# Redesigning a nanobody against HesB

The target is the Fe-S cluster assembly protein HesB from Paenibacillaceae.

Target sequence: MDFKMISKNAQYAAEDVLKSHIETAYRAAVGDDACEVSIASAIFDKDGVSFKAIALIFDQGGTIDFTGLIDFDLNVMLLLPEG

Starting nanobody, numbered sequentially rather than by an antibody scheme: EVQLVESGGGLVQAGGSLRLSCAASGFTFSIGIMYWYRQAPGKEREWVAAIDKNGNTLYADSVKGRFTISRDNSKNTVYLQMNSLKPEDTAVYYCNVLTYDEDNRLYDYWGQGTQVTVSS

The two are predicted to dock like this:
Amino acid sequence: MDFKMISKNAQYAAEDVLKSHIETAYRAAVGDDACEVSIASAIFDKDGVSFKAIALIFDQGGTIDFTGLIDFDLNVMLLLPEG
Amino acid sequence: EVQLVESGGGLVQAGGSLRLSCAASGFTFSIGIMYWYRQAPGKEREWVAAIDKNGNTLYADSVKGRFTISRDNSKNTVYLQMNSLKPEDTAVYYCNVLTYDEDNRLYDYWGQGTQVTVSS
């Protein structure tokens, strides 16, 4: 999908959907709902998106960088740093 | 240094099967996410399948039900079993690994590729 052919509002909506699903997957994987995830970069291909993301940790502070893949059925595969 | 070597490519008739392997060397810890990508002449590279360290898998729609990704962590090897091959599967297939080192630095490793050619 070529996002530069999509209106600015449609681009924000697509990013919000990806962010929401990545955030839900992150929270489930770490067992902590007190965080917010933002997408730092994304590479789109016809079957999914390879991404880098940042989790802001509310209770302890700090951030965690991570990466993964989300397909267009919104299945998420995460690669989390250890520790 | 990590090195990825693909093997198992070749020429096969439509409807046939091939098994690709990607052997990793030069490291001593578990691999993070392993991918298979492919690139046909004149086309953009596309991902085909992914497997994480726990064995969870994702597939491109065009290969679901025909291709199976698997990994053998004891051999640092990932496989792609390709069944019911079609001429449109013709491409160079690349292995790709994303993993963190001990300092939580992300590394992105690529193999040299192996040619798969499916004739009618």

All structures and binding outcomes here are computer predictions, not measurements.

## Y100->N

In the binder's CDR3 loop, Y100 rests against target L79, L80 and P81 and hydrogen-bonds to the backbone of D65. Is Y100->N predicted to harm binding?

Yes, and the model can no longer place the binder reliably. Asparagine is probably too small and polar to cover that hydrophobic patch. The starting design remains the current lead.

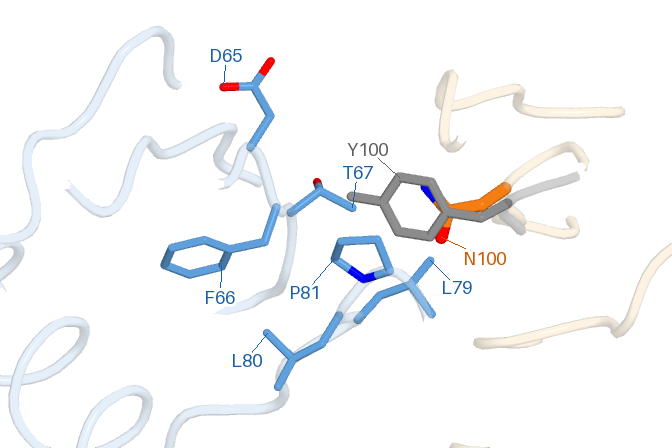
Y100->N overlaid on the lead's pose near target D65 and L79 to P81, with the old side chain gray, the new one orange and target residues blue. Dashes in these pictures mark polar contacts in a single prediction; the text follows the consensus of the predictions, so the two can differ.

## G32->S

Binder G32, in CDR1, only grazes target L79. After G32->S, how does predicted binding compare with the current lead?

It is worse, and the binder's placement becomes uncertain. So slight a contact does not explain the loss, though the loop may need glycine's flexibility or small size.

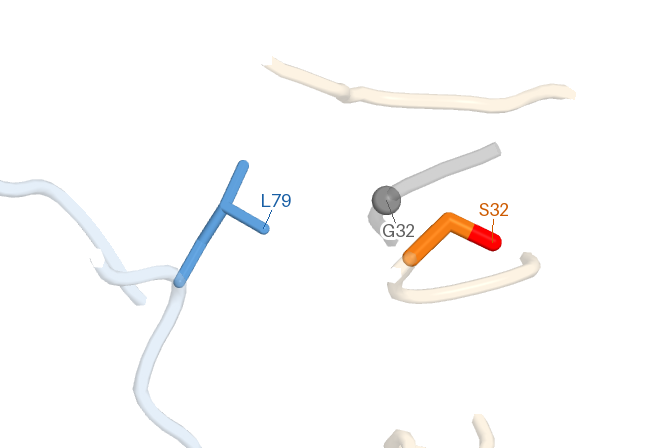
G32->S beside target L79.

## Y100->L

Y100->L puts a hydrophobic side chain where the binder's tyrosine meets target D65 and L79 to P81. Does predicted binding improve?

No, it declines, and no dependable docking emerges. Hydrophobicity alone seems insufficient, since leucine lacks tyrosine's flat ring, reach and hydroxyl group.

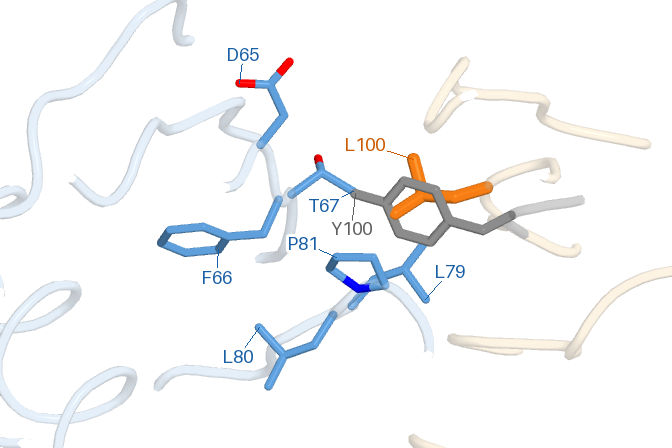
Y100->L near target D65, L79, L80 and P81.

## L58->I + Y100->D + L106->I

Binder L58, in CDR2, lies against target L69, N75 and M77. In CDR3, Y100 covers L79 to P81 and L106 touches T67. Would ordering this triple replacement give a better predicted binder?

No, a worse one, with no trustworthy binding arrangement. Losing Y100 could be enough to explain this, so the two isoleucines cannot be judged separately.

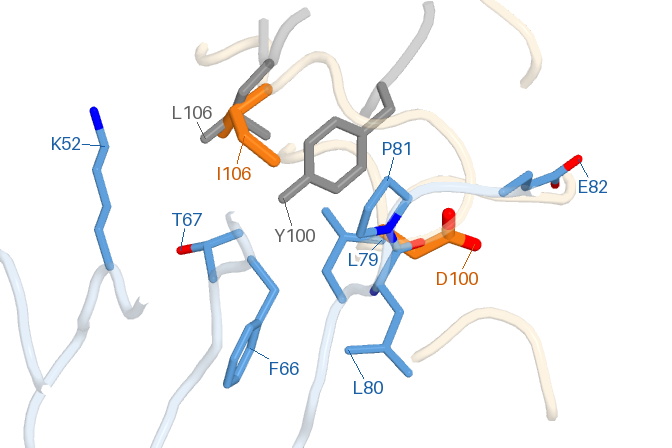
Y100->D and L106->I overlaid on the lead's pose near target T67 and L79 to E82.

## N56->T

Binder N56, in CDR2, just brushes target M77. Going by predicted binding, should N56->T be kept or tossed?

Either would do, as the two designs come out about equal. Threonine makes the same faint contact, suggesting that this position contributes little. The current lead keeps N56.

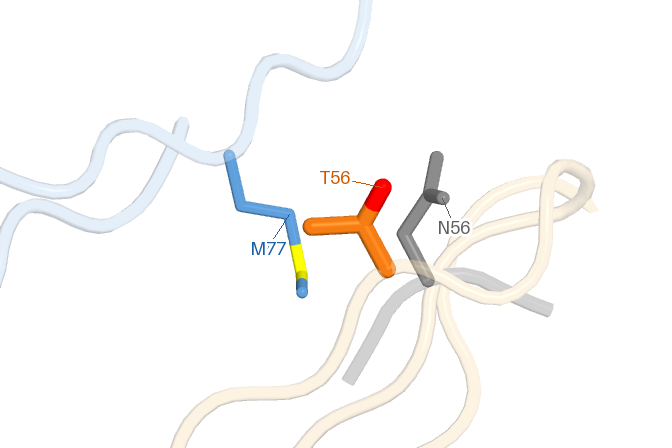
N56->T beside target M77.

## Y100->K

Y100->K offers a long, positively charged side chain in place of the binder's ring on target L79 to P81, near the acidic D65. Is it predicted to harm binding?

Yes, and the model cannot settle on a complex. Any attraction to nearby acids apparently fails to make up for the ring's broad contact.

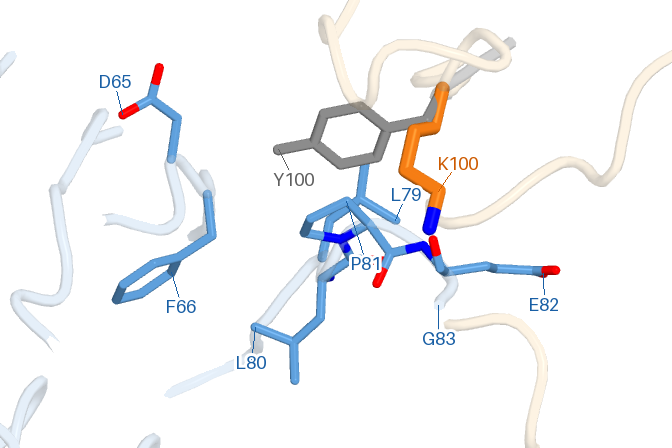
Y100->K overlaid on the lead's pose near target D65 and L79 to E82.

## G32->L + Y35->L + L106->Y

In the binder's CDR1, G32 grazes target L79, while Y35 lightly touches G68 and L69. Binder L106 sits against T67. With all three replaced, how does predicted binding compare?

It is worse than the current lead's, and the docking is unreliable. The earlier result with serine makes the loss of G32 a suspect, but any of the three could contribute.

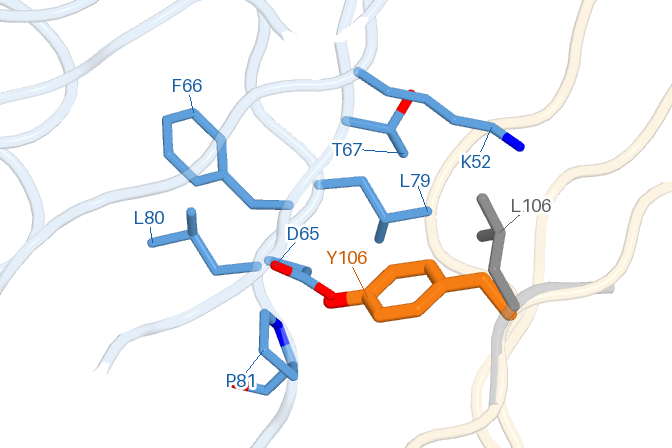
L106->Y overlaid on the lead's pose near target K52, F66 and T67.

## L98->E

Binder L98, in CDR3, makes only glancing contact with target T67 and L79. Does L98->E improve predicted binding?

Yes, and this variant becomes the current lead. Glutamate settles against L79, perhaps using the carbon portion of its side chain while its charged tip stays in water. No new salt bridge appears, so charge pairing is not an evident cause.

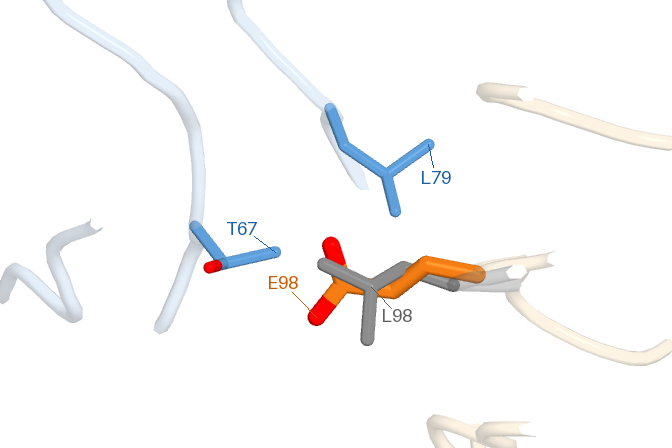
L98->E near target T67 and L79.

## A50->S

Binder A50, in CDR2, sits against target M77. Would ordering A50->S give a better predicted binder?

Yes, and the serine joins E98 in the current lead. It keeps the M77 contact, probably because it is nearly as small as alanine. No new hydrogen bond to the target appears, leaving the gain unexplained.

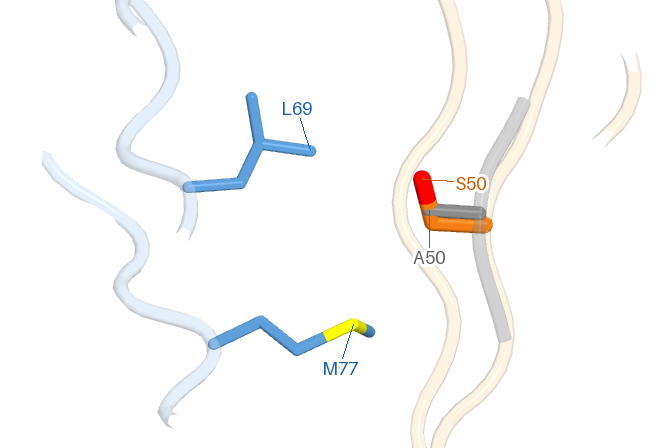
A50->S near target L69 and M77.

## G32->Q + I33->L + D108->E

Binder G32 skims target L79, and its neighbor I33 rests on M77 and L79. Binder D108, in CDR3, has no lasting contact with the target. On predicted binding, is this set one to keep or toss?

Toss it, because the computed binding is far worse. Q32, L33 and E108 have much the same contacts as their predecessors. Elsewhere, binder E98 loses its hold on target L79, while Y100 gains a hydrogen bond to that residue's backbone. These shifts hardly explain so large a drop, although losing G32 is again a plausible cause.

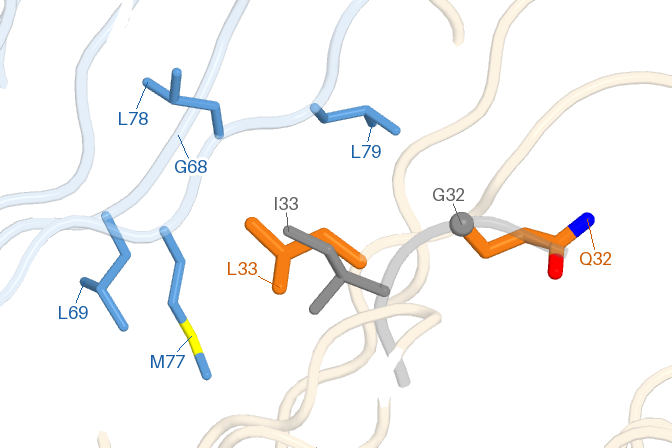
G32->Q and I33->L near target M77, L78 and L79.

## D52->S + Y100->M + N104->L

Binder D52, in CDR2, touches target M77, and Y100 covers L79 to P81. Binder N104, in CDR3, contacts P81 and hydrogen-bonds to the backbone of E82. Are these replacements predicted to harm binding?

Yes, severely, and the binder has no convincing placement. Flexible methionine may be a poor substitute for the ring, and leucine's side chain cannot hydrogen-bond, but their effects cannot be separated from that of D52->S.

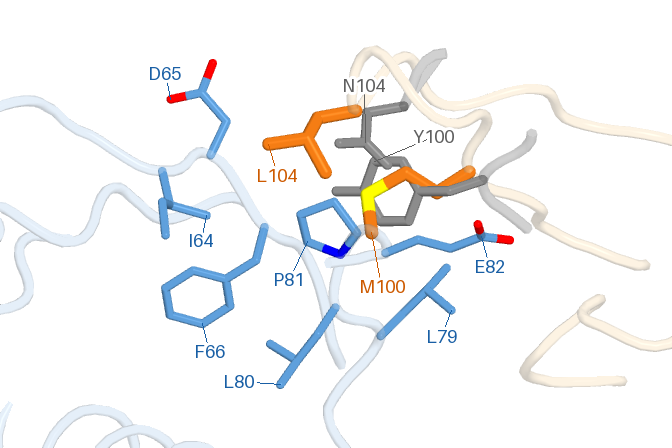
Y100->M and N104->L overlaid on the lead's pose near target D65 and L79 to E82.

## E98->H + D108->E

Binder E98 leans on target L79, while D108 makes no steady contact. After both are replaced, how does predicted binding compare with the current lead?

It is better, and both replacements are carried forward. H98 rests on target T67, and E108 forms a salt bridge with target K52, plausibly helped by glutamate's extra reach. E108 formed no such bridge alongside Q32 and L33, so its surroundings seem to matter, and neither replacement earns the credit alone.

Elsewhere, binder W47 hydrogen-bonds to the backbone of target D45, binder K53 pairs with E82, and binder D61 touches D47. Binder S50 loses its contact with M77, and N104 loses its hydrogen bond to E82.

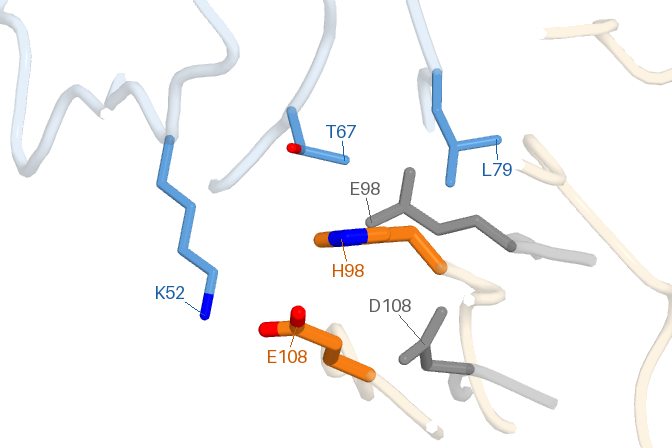
E98->H and D108->E near target K52, T67 and L79.

## I33->L + T57->F + Y107->L

Binder I33 now lies against target M77, L78 and L79. Binder T57, in CDR2, grazes M77, and Y107, in CDR3, has no persistent target contact. Does replacing all three improve predicted binding?

Yes, and all three enter the current lead. L33 keeps M77 and L79, F57 still only grazes M77, and L107 stays clear of the target. The new contacts come from the unchanged binder Y35, which meets target S50 and hydrogen-bonds to the backbone of G68. The replacements may act indirectly by reseating the loops, though their individual roles are unknown.

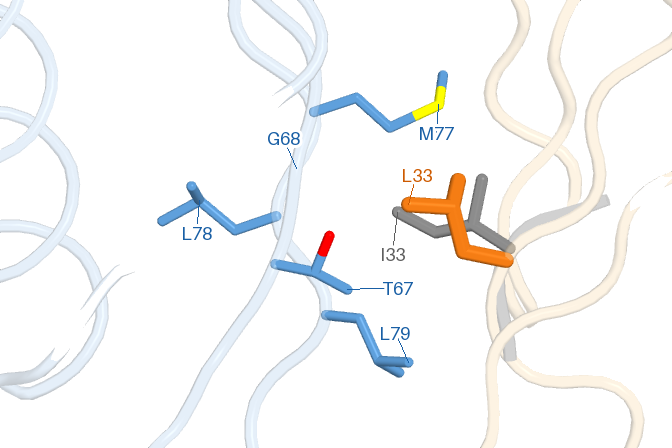
I33->L near target M77, L78 and L79.

## G32->E

Binder G32 still has only a faint contact with target L79. Would ordering G32->E give a better predicted binder?

No, a worse one. Glutamate makes firmer contact with L79, but binder Y35 loses its contact with target S50. As with the other replacements here, adding a side chain may disturb CDR1, costing more than the extra contact provides.

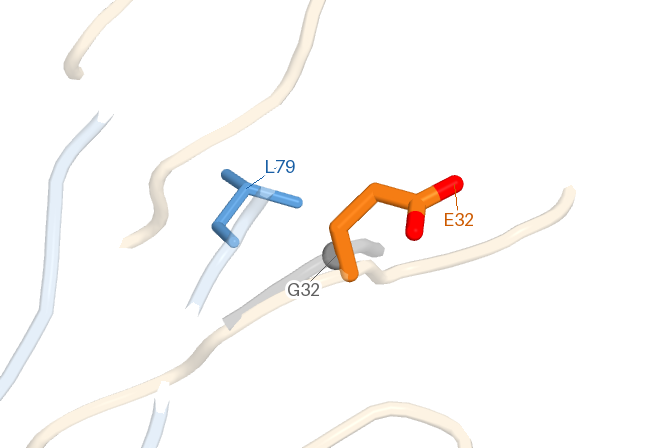
G32->E beside target L79.

## Y35->I

Binder Y35 lies against target S50 and L69 and hydrogen-bonds to the backbone of G68. Judged on predicted binding, should Y35->I be kept or tossed?

Toss it, since the computed binding worsens. Isoleucine makes no steady target contact, probably because it is too short, and its side chain cannot hydrogen-bond. Binder L58 also loses target L69, although binder S50 regains M77.

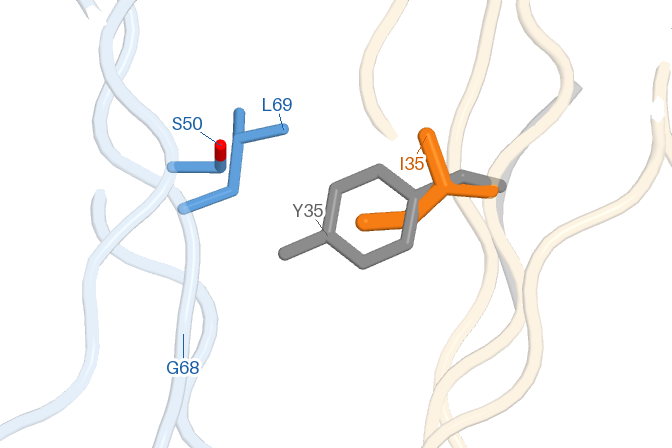
Y35->I near target S50, G68 and L69.

## Y35->R

Y35->R puts a long hydrogen-bond donor where the binder's tyrosine meets target S50, G68 and L69. Is it predicted to harm binding?

Yes, greatly. Arginine hydrogen-bonds to target S50, T67 and the backbone of G68, but it does not reproduce the ring's packing against L69. Binder E46 also ends up near the like-charged target D45. The hydrogen bonds probably cannot repay the cost of burying a charge and losing the ring.

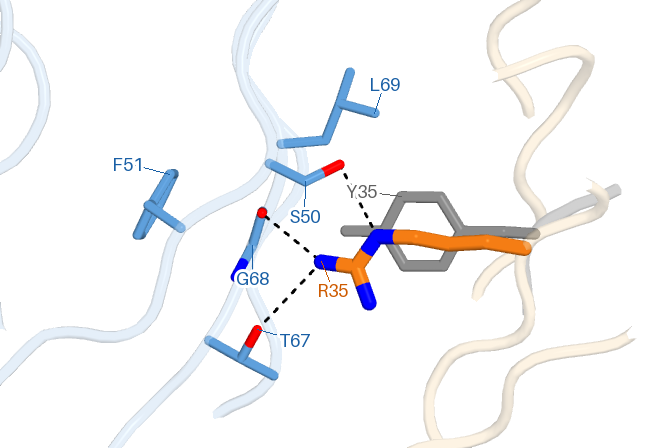
Y35->R near target S50, T67, G68 and L69.

## D52->V + Y100->N

Binder D52 touches target M77. Binder Y100 covers L79 to P81 and now hydrogen-bonds to the backbones of both D65 and L79. After this pair of replacements, how does predicted binding compare with the current lead?

It is far worse, with no reliable model of the complex. Y100->N was already unfavorable alone, so this says little about valine at position 52.

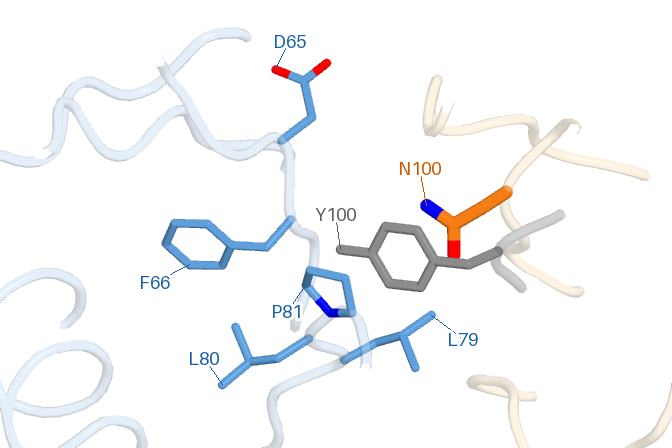
Y100->N overlaid on the lead's pose near target D65 and L79 to P81.

## The final design

The best design carries I33->L + A50->S + T57->F + L98->H + Y107->L + D108->E. It is predicted to bind far better than the starting nanobody, and its interface is modelled with confidence.

Final sequence: EVQLVESGGGLVQAGGSLRLSCAASGFTFSIGLMYWYRQAPGKEREWVASIDKNGNFLYADSVKGRFTISRDNSKNTVYLQMNSLKPEDTAVYYCNVHTYDEDNRLLEYWGQGTQVTVSS

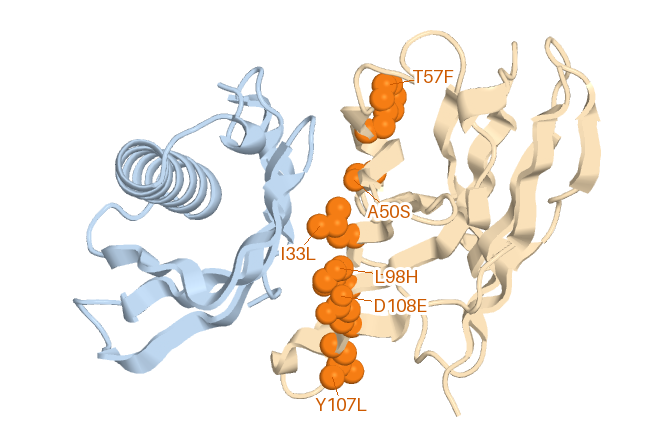
The whole final complex, with the target pale blue, the binder pale orange and side chains that differ from the start as orange spheres.

## What HesB wants from a binder

The predictions favor two tyrosines that combine packing with hydrogen bonds to the target's backbone. Binder Y100 covers target L79 to P81 and bonds to D65 and L79, while binder Y35 meets target S50 and L69 and bonds to G68. Every replacement tried at either position came with weaker predicted binding, although other aromatic residues were not tested.

Around them, the favored design covers target L69, M77 and L79 with the hydrophobic binder residues L33, W47 and L58. It has a small serine at binder position 50, and H98 and L106 against target T67. Salt bridges join binder E46 to target K46, binder K53 to target E82, and binder E108 to target K52, though none was tested in isolation.

The predictions also favor leaving glycine at binder position 32, and avoiding aliphatic or charged substitutes for the tyrosines. As E32 and R35 suggest, an added contact is a poor trade when it displaces good packing.